# Tuning an antibody against a bacterial nucleoid-associated protein

The target was the bacterial nucleoid-associated protein UT28_C0001G0047, and the binder was an antibody Fv. Every structure and binding change here was computed by a model, and none was measured.

Target: MLDKAKQLYDLQKKARAIQKELKETEVEAKAANGLVSVVFNGEQHIQEVVIDESLLKPENKRDLEKALQQCIAEAVSRVQALAAEKMKAIAGDLNIPGM

Starting design: VH: EVKLEESGGGLVQPGGSMKLSCAASGFTFMAYAMNWVRQSPEKGLEWVAEISPGVDSPAIYYAESVKERFTILRDDSKSSVYLQMNSLRAEDTGIYYCSREALRIRSEKNRGLDVWGAGTTVTVSS VL: DIQMTQSPTSLSASVGETVTITCRTSENIGKDLTWYQQKQGKSPQVLVYNAATLADGVPSRFSGSGSGTQYSLKINSLQPEDFGTYYCQHYSKGRWTFGGGTKLEIK

Heavy and light chain residues carry the prefixes H: and L:, and target residues have none. Numbering runs sequentially along each chain, not by an antibody scheme.

In the starting design, CDR-H3 ran along an acidic stretch of the target, pairing backbone to backbone with E24 and E26. CDR-H1 and CDR-H2 rested on the helix that carries Q70, R78 and L82. The target's K30 formed salt bridges with H:E50 and H:E101, while CDR-L3 reached both K30 and D52.

1. The first design combined H:Y32F in CDR-H1 with H:A59G in CDR-H2. The tyrosine had only grazed R78 and L82, and the alanine K30. Together, the changes increased predicted affinity, and this became the working design. H:F32 brushed R78 and H:G59 brushed E74, while H:Y61 gained packing on K30 and H:R104 lost its salt bridge to E28. These small shifts did not clearly explain the gain.

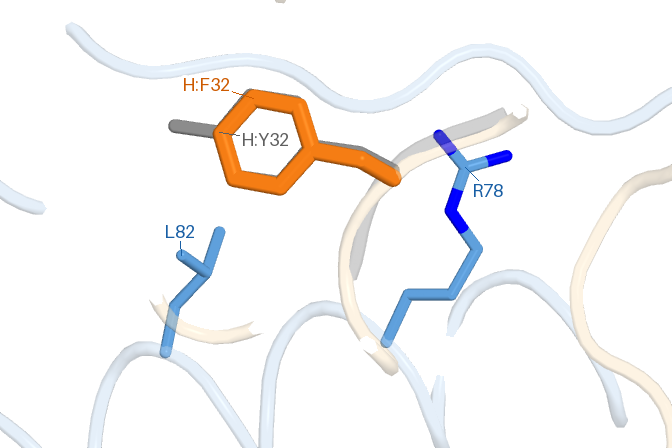
H:Y32F beside R78 and L82, with the old side chain gray, the new one orange and target residues blue. Dashes in these pictures mark polar contacts in a single prediction; the text counts only contacts that most of the models share.

2. H:R106Y and H:S107Y altered neighbors in CDR-H3. The arginine had held E24 through backbone pairing, packing and a salt bridge, and the serine had made a backbone hydrogen bond to E26. With both changes applied, predicted binding went down sharply. The model could not place the binder reliably. Trading a positive charge and a small residue for two rings probably suited this acidic edge poorly.

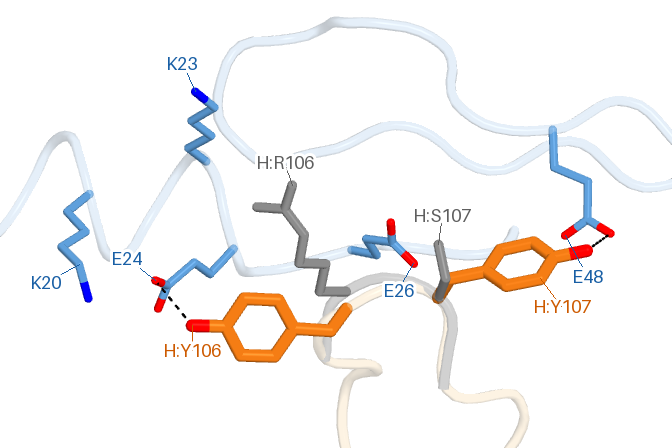
H:R106Y and H:S107Y near K23, E24 and E26.

3. L:Y91L replaced a CDR-L3 tyrosine that had packed against K30 and hydrogen bonded to it. The predicted effect, judged against the working design, was an improvement, and the change was kept. The leucine hardly reached K30, but H:R111 gained a salt bridge to E28 and L:K93 settled on L35. CDR-H3 also traded some packing on V39 and E24 for packing on E26. The smaller side chain may have let the surrounding loops seat better.

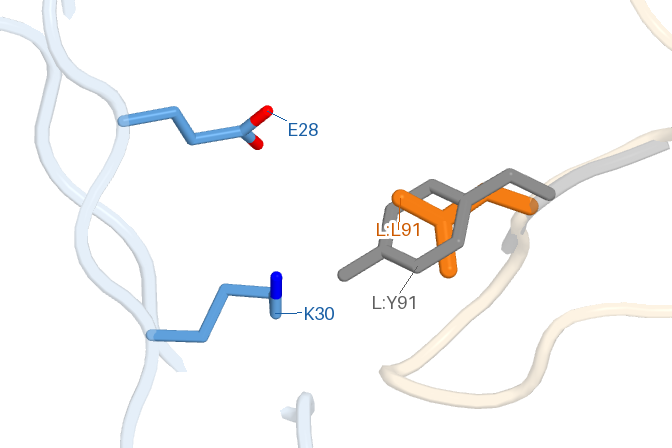
L:Y91L near E28 and K30.

4. Next came H:M30S and L:K93Y. The CDR-H1 methionine had rested on A81, and the CDR-L3 lysine had lain against L35 and formed a salt bridge with D52. The pair greatly decreased predicted affinity. No dependable binding position emerged. Tyrosine could not supply a charge for D52 and serine offered little nonpolar surface, so either might have contributed.

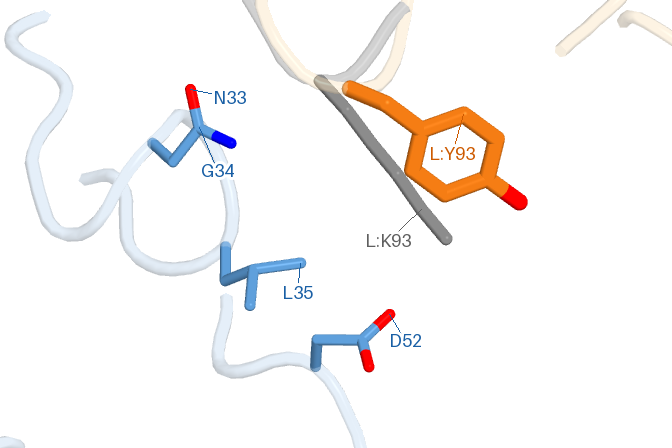
L:K93Y near L35 and D52, overlaid on the earlier pose.

5. This design made the changes H:S57K, H:G59Y and H:R104L. In CDR-H2, the serine had skimmed Q70, and the glycine Q70 and E74. In CDR-H3, the arginine had bound E26 by both backbone and charge. Predicted binding went up, and all three were carried forward. H:Y59 packed against K30, A31, N33 and G34 and hydrogen bonded to the G34 backbone. H:L104 kept the backbone pairing and packed on E26, while H:K57 stayed peripheral. H:E101 regained its bridge to K30, though H:M30 left A81 and H:R106 sat near the like-charged K23. The tyrosine looked the likeliest contributor, but this design could not separate the three.

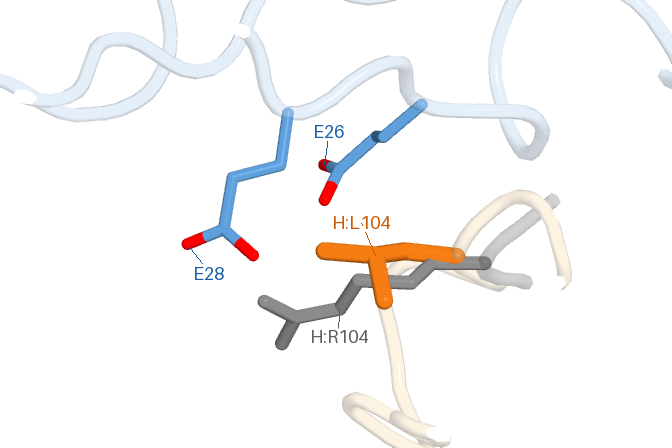
H:R104L beside E26 and E28.

6. H:Y59A was combined with H:K109R and the reversion L:L91Y. H:Y59 had covered the patch from K30 to G34, the CDR-H3 lysine had grazed V39 and E48, and the leucine had grazed K30. The predicted effect was a large reduction in binding. H:R109 bridged to E26 and E48, and L:Y91 recovered its hydrogen bond, but H:A59 touched only K30. The bonds from H:S52 to E74 and H:E101 to K30 also vanished. The new polar contacts apparently could not offset these losses.

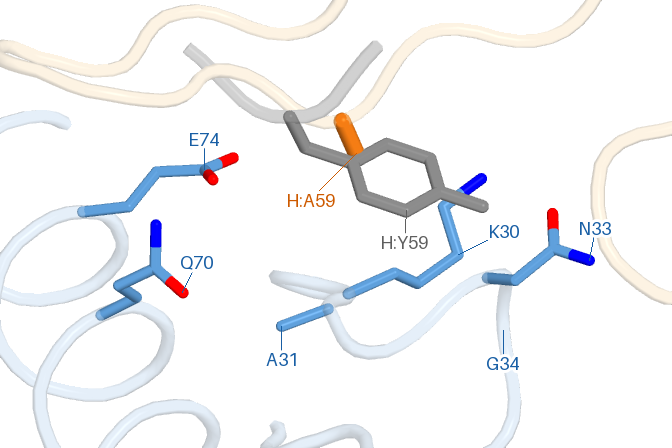
H:Y59A near K30, A31, N33 and G34.

7. H:L104E came with L:G94Q. The leucine had packed and backbone-paired with E26, and the CDR-L3 glycine had lightly contacted N33 and G34. These changes cut predicted affinity steeply. The complex had no trustworthy arrangement. A glutamate beside E26 and E28 would probably be repelled, although glutamine might also have crowded the space around the former glycine.

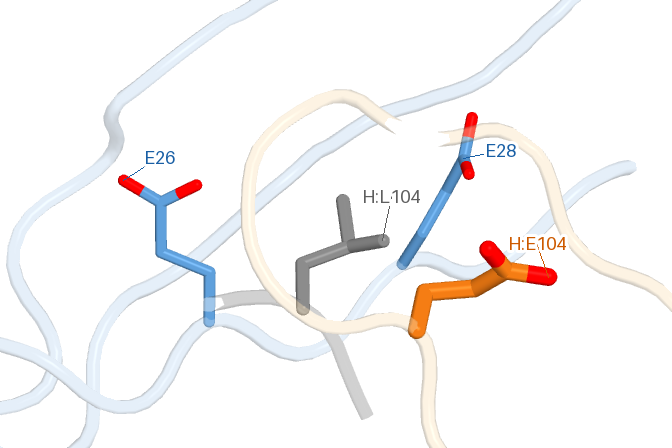
H:L104E beside E26 and E28.

8. H:K109R was then tried alone, replacing the lysine at the fringe of V39 and E48. Predicted binding stayed about flat, and the working design kept its lysine. The arginine formed salt bridges with E26 and E48, but such pairs may earn little once the cost of shedding water and fixing a flexible side chain is paid.

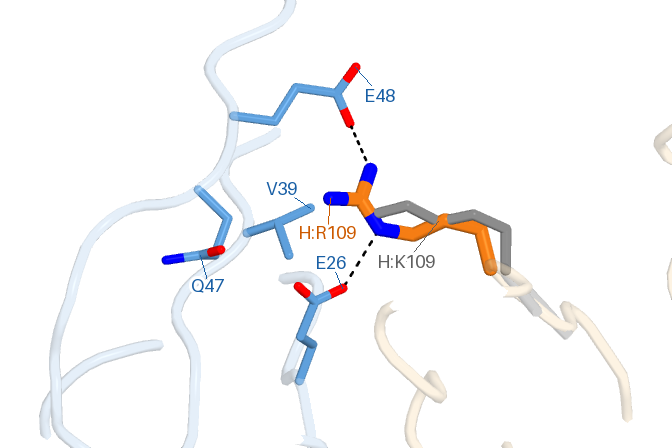
H:K109R near E26, V39 and E48.

9. H:S52Y replaced a CDR-H2 serine that had hydrogen bonded to E74. Against the working design, the predicted effect was a large reduction. The new ring packed on A29 and K30, but H:E50 lost its salt bridge to K30, and H:Y59 lost its hold on A31 and its hydrogen bond to G34. The extra bulk seemed to displace more useful neighbors.

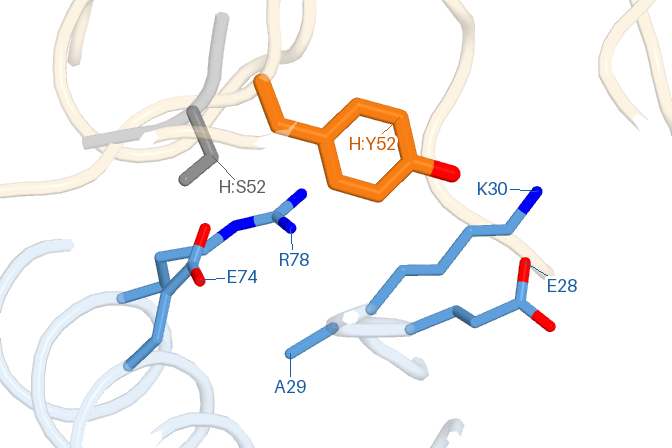
H:S52Y near A29, K30 and E74.

10. H:L103Y changed the CDR-H3 leucine that had sat between T25 on the strand and L82 on the helix. This change greatly decreased predicted affinity. The model found no convincing placement. A long, rigid ring with a polar tip was probably a poor fit for the space leucine had filled.

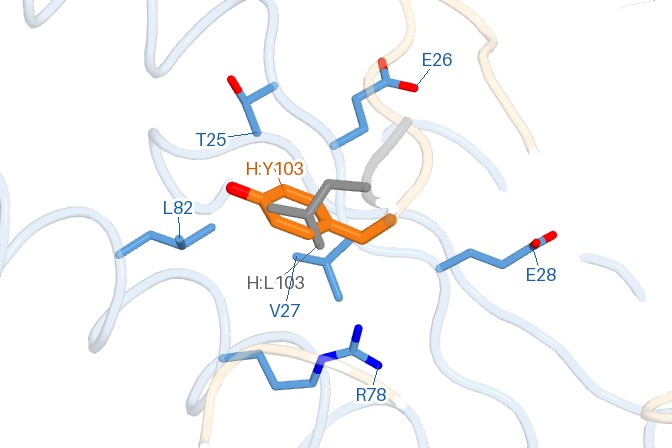
H:L103Y near T25 and L82, overlaid on the earlier pose.

11. H:Y59A was paired with L:K93Y, replacing the ring on the K30 to G34 patch and the lysine on L35 and D52. With both applied, predicted binding fell a long way. H:A59 only brushed K30 and Q70, L:Y93 only brushed N33 and L35, and H:E101 lost its bridge to K30. Neither replacement appeared able to do its predecessor's job.

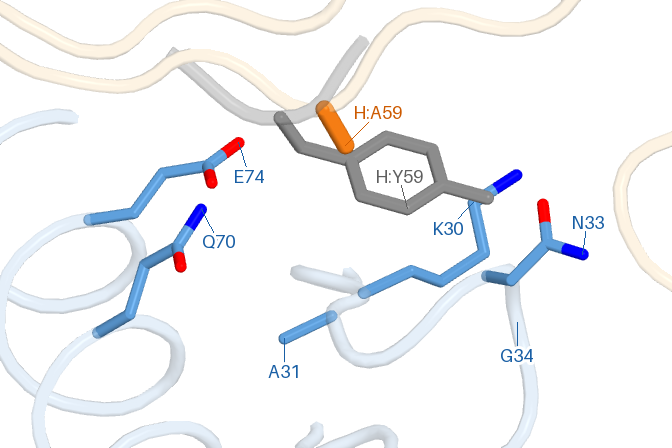
H:Y59A beside K30, N33 and G34.

12. This design combined H:V55Y, H:P58Q and H:R111Y. In CDR-H2, the valine had packed on A73 and the proline had skimmed Q70, while the CDR-H3 arginine had paired with E28. The modelled effect on binding was a severe reduction. The binder's position was left uncertain. Crowding at the helix, a looser loop and the missing salt bridge were all plausible causes.

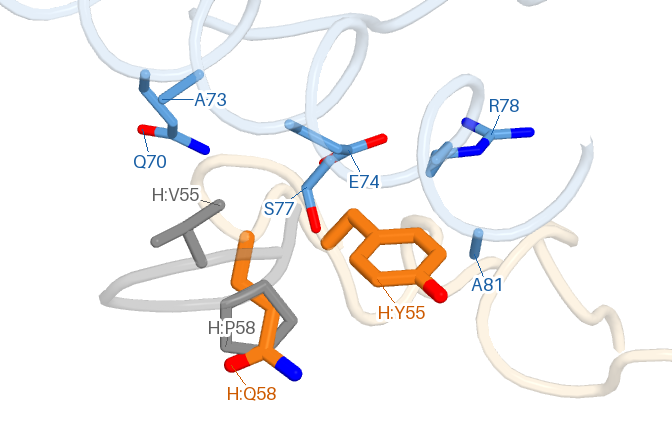
H:V55Y and H:P58Q near Q70, A73 and E74, overlaid on the earlier pose.

13. H:Y59A was joined by H:I105S and H:R111N in CDR-H3. The tyrosine had anchored on the patch around G34, the isoleucine had just reached E24, and the arginine had bridged to E28. The set decreased predicted affinity by a wide margin. No reliable pose was found, perhaps because it stripped contacts from two loops at once.

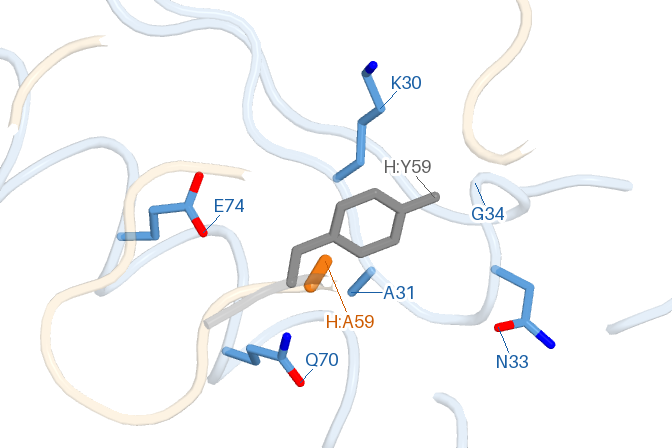
H:Y59A near K30, A31 and G34, overlaid on the earlier pose.

14. H:A33G removed a single methyl group from CDR-H1, where the alanine had only grazed R78. Predicted binding went down sharply. The model could not settle on a complex, which so faint a contact did not explain. Glycine may have loosened the loop or left a gap within the antibody.

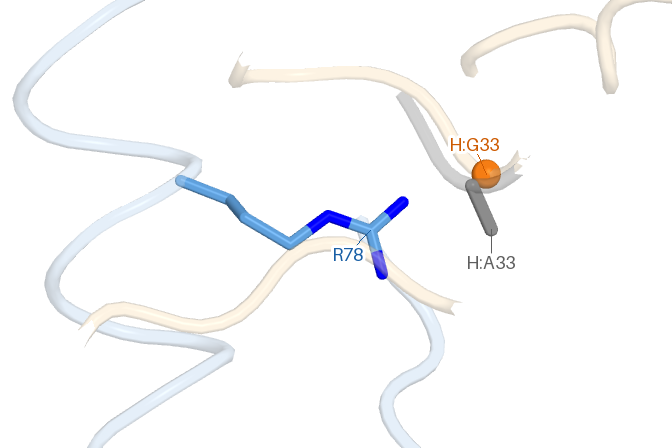
H:A33G near R78, overlaid on the earlier pose.

15. H:Y59A was tested by itself, taking away the ring that had packed on K30, A31, N33 and G34. Its predicted effect was a large reduction. The alanine made no lasting contact with the target, and L:K93 slipped off L35. This isolated the tyrosine's importance and suggested that its removal could account for much of the loss in designs 6, 11 and 13.

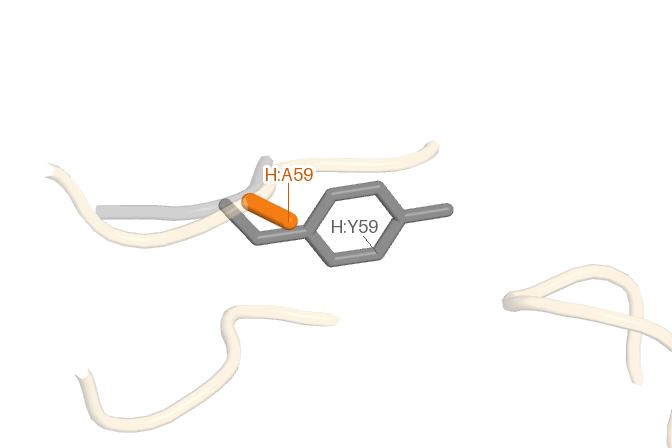
H:Y59A with the old binder overlaid on the new pose and no target residue close enough to draw.

16. H:L103F and L:K93R replaced the leucine between T25 and L82 and the lysine on L35 and D52. The pair strongly decreased predicted affinity. No credible placement resulted. Since arginine kept the positive charge and tyrosine at H:103 had already fared badly, the phenylalanine was the likelier cause, though it was not tested alone.

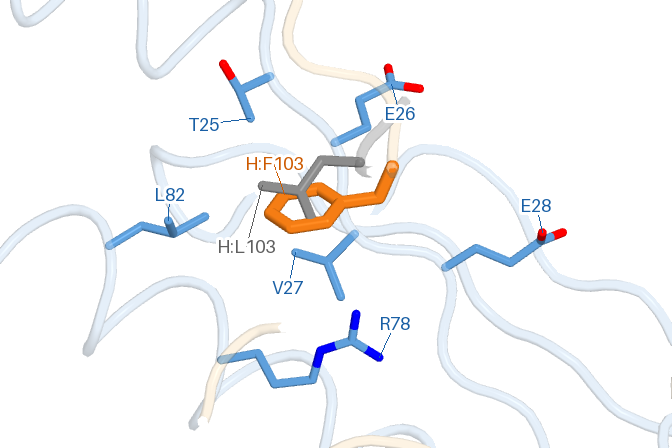
H:L103F near T25 and L82, overlaid on the earlier pose.

17. H:V55H, H:Y59W and L:K93T altered the valine on A73, the tyrosine bonded to G34 and the lysine paired with D52. With these applied, predicted binding dropped heavily. The binding position was again unresolved. Tryptophan lacked the tyrosine's hydroxyl, histidine added polar bulk and threonine removed a charge, so no single cause stood out.

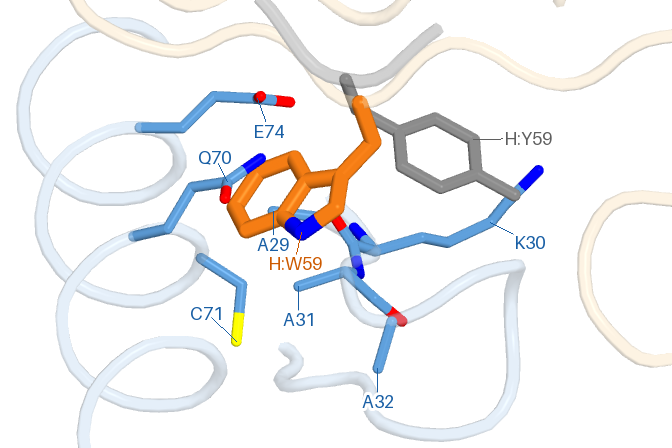
H:Y59W near K30, A31 and E74, overlaid on the earlier pose.

The best overall was design 5, which had a confidently modelled interface and was predicted to bind far better than the start. Its net changes were H:Y32F, H:S57K, H:A59Y (by way of glycine), H:R104L and L:Y91L.

Final design: VH: EVKLEESGGGLVQPGGSMKLSCAASGFTFMAFAMNWVRQSPEKGLEWVAEISPGVDKPYIYYAESVKERFTILRDDSKSSVYLQMNSLRAEDTGIYYCSREALLIRSEKNRGLDVWGAGTTVTVSS VL: DIQMTQSPTSLSASVGETVTITCRTSENIGKDLTWYQQKQGKSPQVLVYNAATLADGVPSRFSGSGSGTQYSLKINSLQPEDFGTYYCQHLSKGRWTFGGGTKLEIK

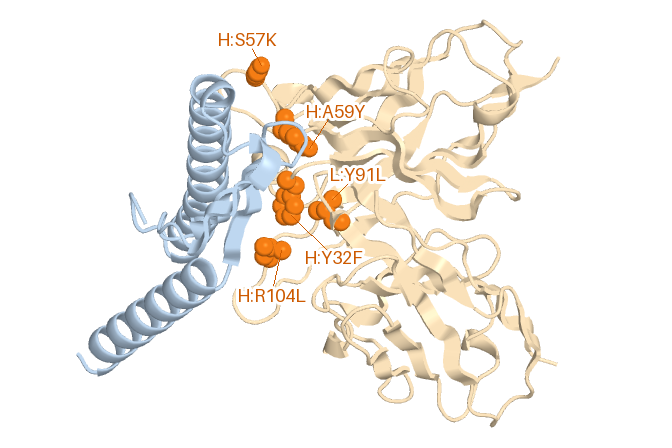
The whole final complex, with the target pale blue, the binder pale orange and the changed side chains as orange spheres.

For this target, the predictions favored tyrosine at H:59, covering the patch from K30 to G34, and leucine at H:103, between T25 and L82. They also favored small residues nearby, namely serine at H:52 for its bond to E74 and alanine rather than glycine at H:33. Leucine beat tyrosine at L:91 despite making less direct contact.

Along the acidic edge, H:104 and H:106 supplied backbone pairing to E26 and E24, and leucine served at H:104 without a charge. The best design also matched K30 with H:E50 and H:E101, E28 with H:R111, and D52 with L:K93, and it set H:V55 against A73. None of those five binder residues was changed alone, so their individual worth remained uncertain.

The predictions argued against rings at H:52 and H:103, against shrinking H:59 to alanine and, more tentatively, against an acid at H:104. Extra salt bridges from H:109 brought no computed gain.